# Substitutions in a minibinder against a HicB-like antitoxin domain

A tyrosine on a target helix lies near the middle of the binding site, between an exposed β-strand and a patch of leucine, valine and methionine. It belongs to the HicB-like antitoxin of toxin-antitoxin system domain-containing protein from Candidatus Kuenenbacteria, of which the sequence below may be one domain.

Target sequence: MPYNFTKQIRVIIEKDEDGIYIASVPSLSGCHTQAKTYEKVVERIQQAAGLYLEVMRDKDQLKHLLAKREPSFLAVEDLAIRI

Starting minibinder, 93 residues: MGLLRKRFNKKLKELKGSDFETFRLIAEGEDEKLTLDLIEKEGKVRAAVFRDKDGDFLFAFEDSDDLNADETISIFKKFAKKNGATVVKIEVN

All structures and binding effects described here were computed, and none has been tested by experiment.

In the starting model, binder strand 4 paired with the target strand through backbone hydrogen bonds, helix 1 lay alongside, and helix 2 covered the target's helical patch. Each mutant was compared with the parent sequence, meaning the best design up to that point. All substitutions were in the binder.

## 1. L3H/F61N

L3H/F61N was expected to weaken the complex with the target. In the parent sequence, Leu3 in helix 1 rested against target Asp16 and Ile22, and Phe61 in strand 4 lay against target Cys31 and Tyr52. The mutant could not be placed reliably on the target. Both substitutions made nonpolar contact residues more polar, so either could have been responsible, and neither was kept.

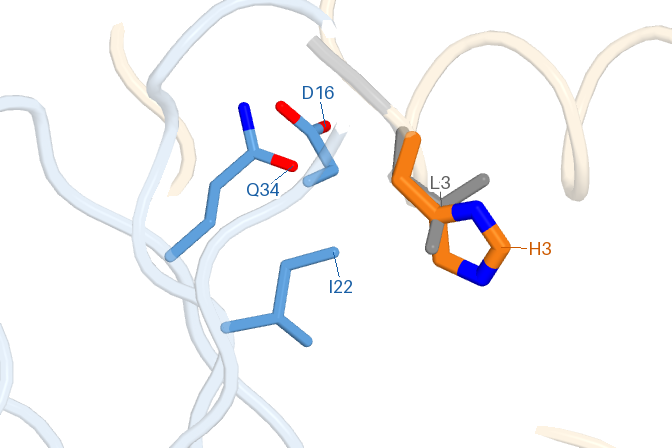
Binder substitution L3H beside target Asp16, Ile22 and Gln34, with the old side chain in gray, the new one in orange and target residues in blue. Each close-up shows one of several predicted models, with close polar atoms joined by dashes; the text goes by what most predictions agree on, which may be fewer bonds.

## 2. L67I/I75V

According to the prediction, the L67I/I75V mutant bound about as well as the parent sequence. In the binder loop after strand 4, Ile67 retained the leucine's contacts with target Tyr52 and Met56 and added Val55. In binder helix 2, the shorter Val75 still met target Leu51 and Val55 but exchanged Tyr52 for Glu54. The patch apparently tolerated this reshuffling of aliphatic side chains. The parent sequence was retained.

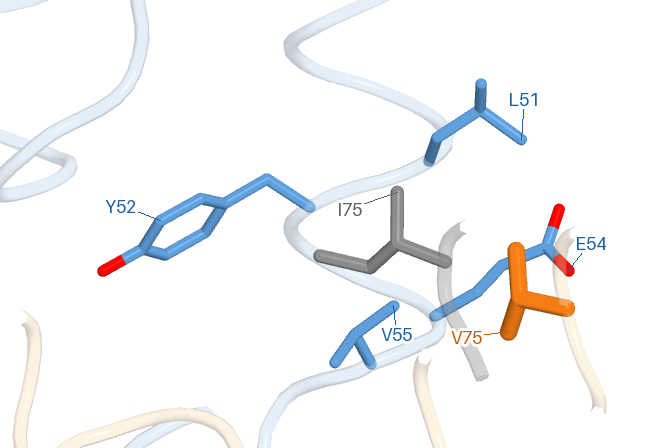
I75V with target Leu51, Tyr52, Glu54 and Val55.

## 3. L4H/F61H

Following L4H/F61H, the target was predicted to be bound less well than by the parent sequence. Binder Leu4 had lain across target His32, Thr33 and Gln34, and the mutant gave no dependable model of the complex. Histidine preserved a ring at binder position 61, but a smaller, more polar one that may have suited target Cys31 and Tyr52 poorly. The two effects could not be separated, and both substitutions were dropped.

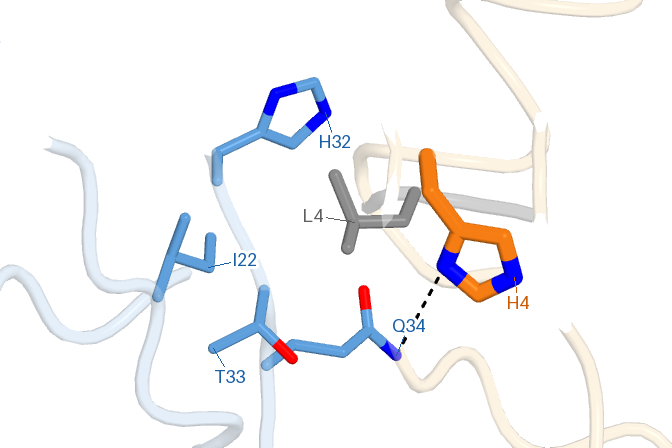
L4H with target Ile22, His32, Thr33 and Gln34.

## 4. E62Q/K82E

Versus the parent sequence, E62Q/K82E was predicted to be a comparable binder, and it was not carried forward. Binder Gln62 kept the backbone hydrogen bond to target Gly30, which does not involve the side chain. In helix 2, K82E gave up contact with target Leu51 and put a negative charge near target Glu54. New hydrogen bonds elsewhere, including one from binder Asp66 to target Tyr52, may have offset the repulsion.

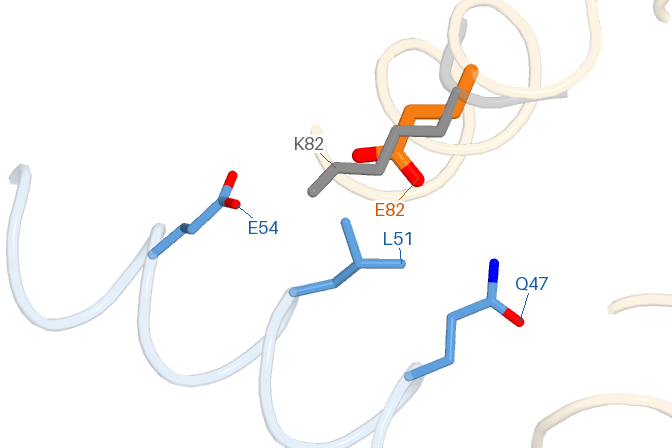
K82E with target Gln47, Leu51 and Glu54.

## 5. L3F/F61Q

L3F/F61Q was expected to weaken the complex and was discarded. No reliable binding arrangement emerged, although binder position 3, formerly against target Asp16 and Ile22, stayed hydrophobic this time. That pointed toward the loss of the binder's Phe61 ring, but crowding by the larger Phe3 could not be excluded.

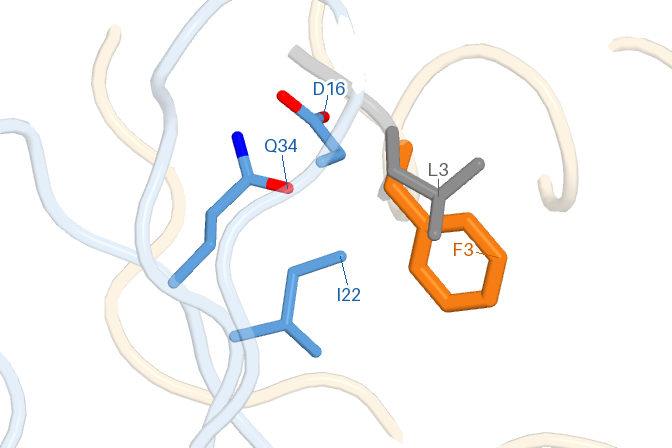
L3F with target Asp16, Ile22 and Gln34.

## 6. D52W/E62L

According to the prediction, D52W/E62L bound much as the parent sequence did, and it was not adopted. Binder position 52, in strand 3, made no consistent contact with the target as either aspartate or tryptophan. Binder Leu62 preserved the backbone bond to target Gly30 and also leaned on target His32, without evident benefit.

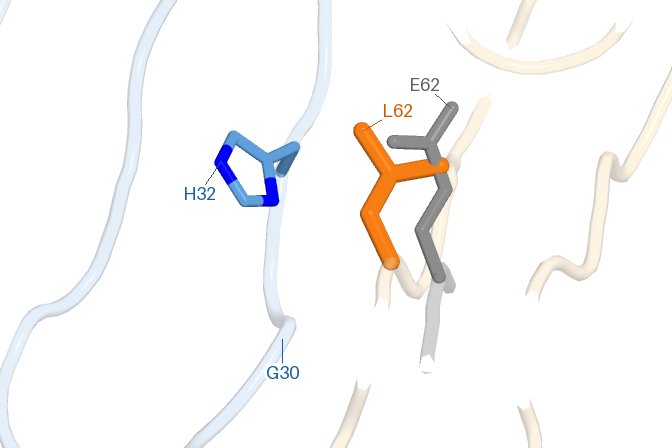
E62L with target Gly30 and His32.

## 7. I75L/F79V

Following I75L/F79V, modeled binding was poorer than for the parent sequence, which was retained. In binder helix 2, Ile75 had touched target Leu51, Tyr52 and Val55, and binder Phe79 had also covered that leucine. The mutant's position on the target was uncertain. Altered branching at 75 could have spoiled the fit, as could a valine at 79, which is much smaller than phenylalanine and a poor helix former.

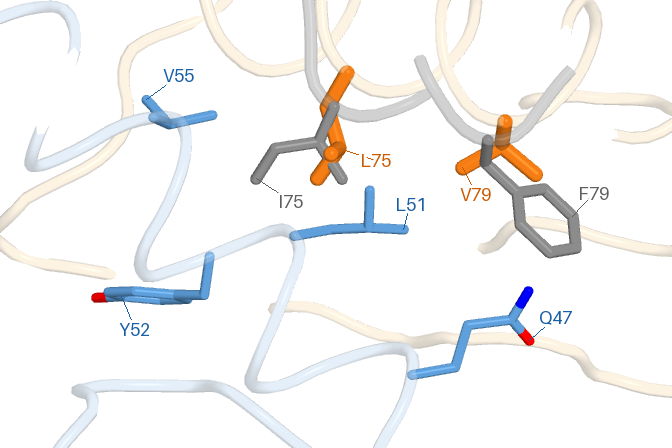
I75L/F79V with target Gln47, Leu51, Tyr52 and Val55.

## 8. L4N/F59E

Versus the parent sequence, L4N/F59E was computed to be the weaker binder and was set aside. Binder Phe59, in strand 4, had sat between Thr33 on the target strand and Arg44, Gln47 and Ala48 on the target helix. No well-defined complex was obtained. Burying a carboxylate there was plausibly costly despite the nearby arginine, though L4N also removed a nonpolar side chain from the interface.

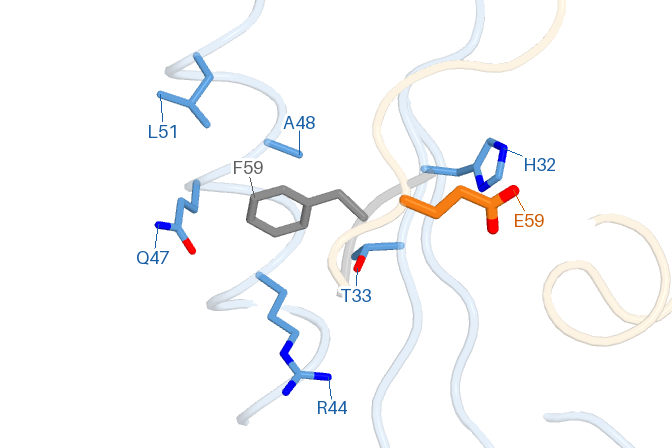
F59E with target His32, Thr33, Arg44, Gln47, Ala48 and Leu51.

## 9. F61N/D65L

F61N/D65L was expected to weaken the complex and was not kept. Asp65, in the binder loop, had bonded to target Ser29 through its backbone, which leucine could in principle also do. Loss of the binder's Phe61 contacts with target Cys31 and Tyr52 therefore seemed the likelier cause, although the mutant model was too uncertain to confirm this.

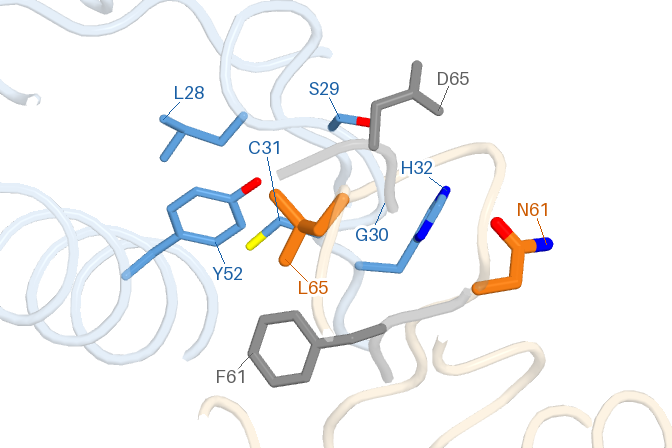
F61N/D65L laid onto the earlier design's pose, with target Ser29, Gly30, Cys31 and Tyr52.

## 10. F59E/K82I

According to the prediction, F59E/K82I bound worse than the parent sequence, which stayed in place. Binder Lys82 had touched target Leu51, a reasonable neighbor for isoleucine, yet the mutant did not dock convincingly. F59E had now fared poorly with two different partners, suggesting that the cleft between the target's strand and helix disfavored an acidic side chain.

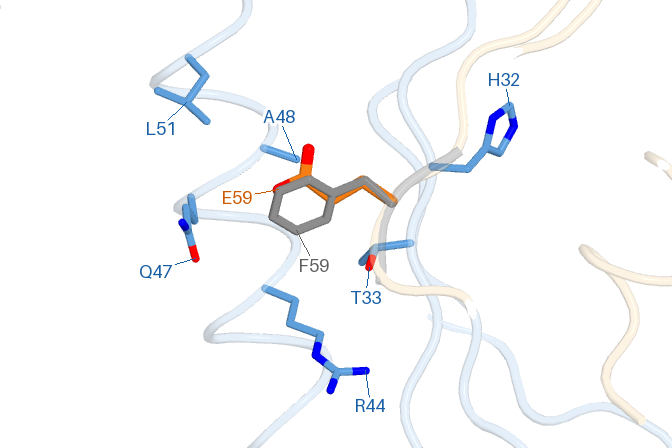
F59E among target Thr33, Arg44, Gln47, Ala48 and Leu51.

## 11. F59Y/L67Y

Following F59Y/L67Y, the target was predicted to be bound more weakly than by the parent sequence, and the pair was dropped. The new contacts could not be established. The added hydroxyl at binder position 59 may have lacked room or a partner near target Ala48. Alternatively, binder Tyr67 may have been too bulky where leucine had met target Tyr52 and Met56.

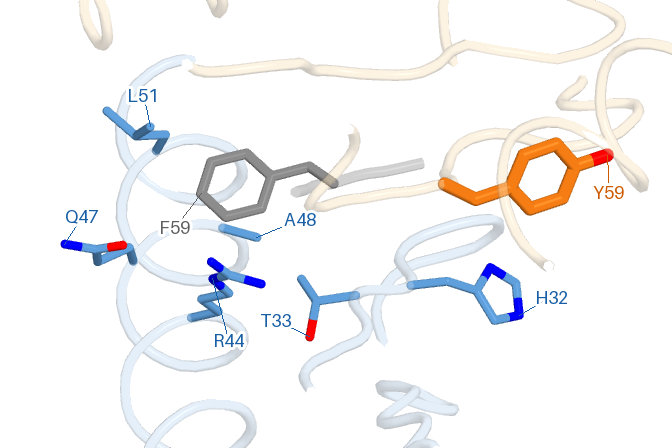
F59Y laid onto the earlier design's pose, with target Thr33, Arg44, Gln47, Ala48 and Leu51.

## 12. F57E/D65E

Versus the parent sequence, F57E/D65E was predicted to be the stronger binder, and it became the new parent sequence. In the binder loop before strand 4, Phe57 had rested on target Gln34, whereas glutamate only grazed target Gln34 and Arg44. Binder Glu65 kept the backbone bond to target Ser29 and now also nestled against that residue.

Binder Leu58 gained a backbone hydrogen bond to target Thr33, while helix 1 rearranged its contacts, losing the salt bridge from binder Lys6 to target Glu17 and the contact of binder Leu4 with target His32. Glutamate may have suited the polar surroundings of position 57, or its longer reach may have helped at 65; neither substitution was isolated.

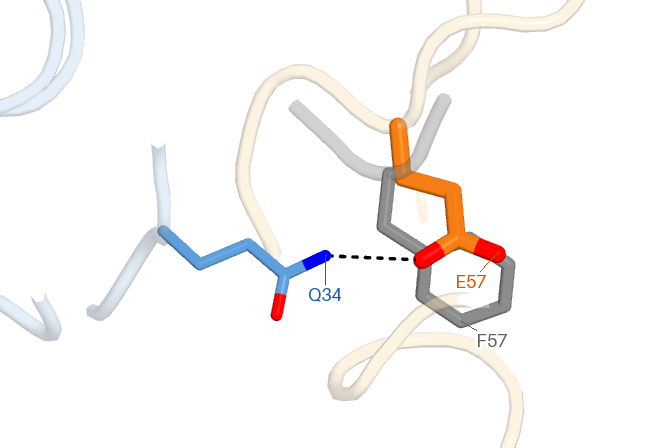
F57E with target Gln34.

## 13. E62A/D66M

E62A/D66M was expected to weaken the complex and was not carried forward. Binder Ala62 maintained the backbone bond to target Gly30. In the binder loop, D66M traded a salt bridge with target Lys68 for contacts with target Ser29, Met56 and Leu65, and neighboring binder Leu67 lost its hold on that methionine. The charge pair may have been worth more than the new packing, although a cost from E62A remained possible.

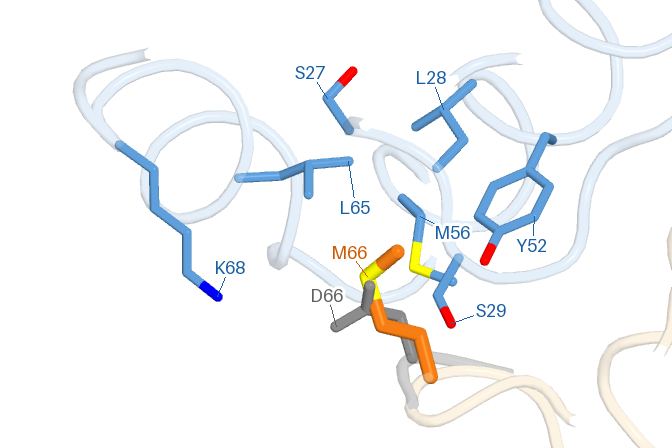
D66M with target Ser29, Tyr52, Met56, Leu65 and Lys68.

## 14. F61N/K78T

According to the prediction, F61N/K78T bound far worse than the parent sequence, and it was discarded. Lys78 in binder helix 2 had stretched across target Glu54 and Val55 to form a salt bridge with target Asp58. Threonine offered neither that length nor the charge. No credible complex was modeled, and this loss may have compounded the removal of binder Phe61.

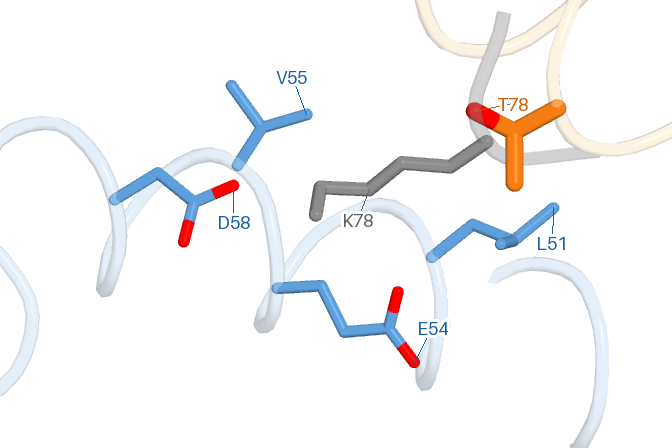
K78T with target Leu51, Glu54, Val55 and Asp58.

## 15. R7H/A60Y

Following R7H/A60Y, the target was predicted to be bound about as well as by the parent sequence, which was retained. Binder Arg7 in helix 1 and Ala60 in strand 4 had both lain against target His32, and neither replacement did so. Binder Tyr60 nevertheless kept the backbone hydrogen bond to that histidine, suggesting that strand pairing mattered more here than the side chain.

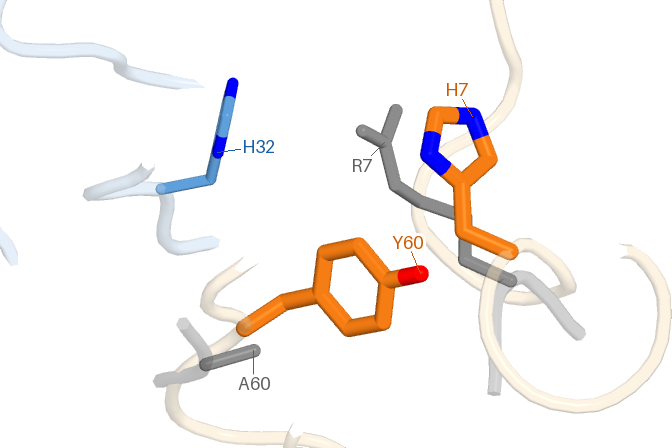
R7H/A60Y with target His32.

## 16. L4F

Versus the parent sequence, L4F was computed to be the stronger binder and took its place. Binder Leu4 had by now touched only target Thr33 and Gln34, whereas phenylalanine reached His32 as well. Nearby contacts shifted: binder Phe59 regained target Arg44, and binder Leu58 lost its bond to target Thr33. As the sole substitution, L4F accounted for the improvement, probably because its broad ring covered more of the target strand.

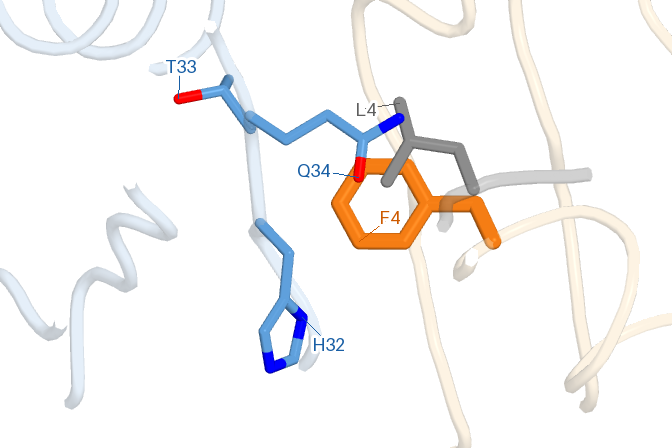
L4F with target His32, Thr33 and Gln34.

## 17. K41A/F79L

K41A/F79L was expected to strengthen the complex, and both substitutions were kept. Binder position 41, in strand 2, had no persistent target contact before or after. Binder Leu79 retained the contact with target Leu51 and added target Gln47, while binder Leu58 recovered its bond to target Thr33. Leucine favors helices and reaches farther than the valine in mutant 7, so it may have fitted best here. An indirect contribution from K41A could not be ruled out.

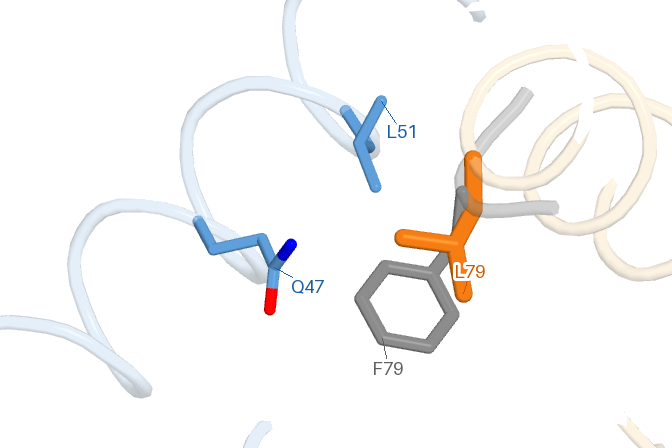
F79L with target Gln47 and Leu51.

## The best design and what the target favors

The best design carried L4F/K41A/F57E/D65E/F79L. It was predicted to bind far better than the starting minibinder, and its interface was modeled with confidence.

Final sequence: MGLFRKRFNKKLKELKGSDFETFRLIAEGEDEKLTLDLIEAEGKVRAAVFRDKDGDELFAFEDSEDLNADETISIFKKLAKKNGATVVKIEVN

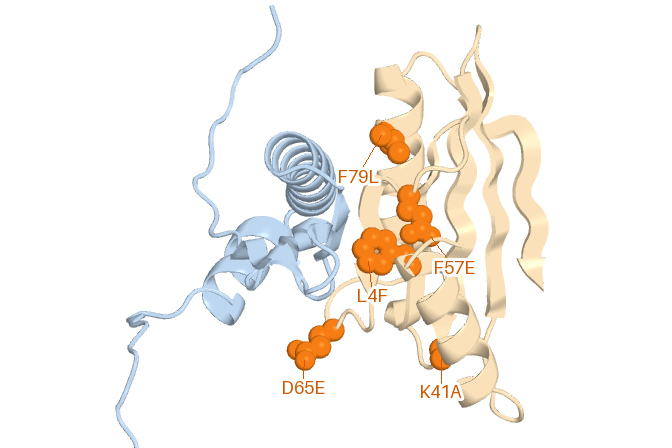
The final complex, with the target in pale blue, the binder in pale orange and side chains that differ from the start as orange spheres.

The predictions favored a paired strand flanked by hydrophobic side chains. Binder positions 60 and 62 bonded to target His32 and Gly30 through the backbone and kept those bonds with varied side chains. Phenylalanine was favored at binder position 59, between the target's strand and helix, and at 61, against target Cys31 and Tyr52. Every mutant that replaced either fared worse, although each carried a second substitution. Phenylalanine was also preferred to leucine at binder position 4, while aliphatic residues at 67, 75 and 79 suited the patch of target Leu51, Tyr52, Val55 and Met56.

At the rim, the favored model paired opposite charges: binder Glu65 and Asp66 faced target Lys68 and Arg69, and binder Lys78 and Lys82 faced target Glu54 and Asp58, though the charge at 82 appeared dispensable. The predictions argued mainly against polar or charged replacements at binder positions 59 and 61. More tentatively, they disfavored polar residues at 4, tyrosine at 67, valine at 79 and removal of the salt bridges at 66 and 78.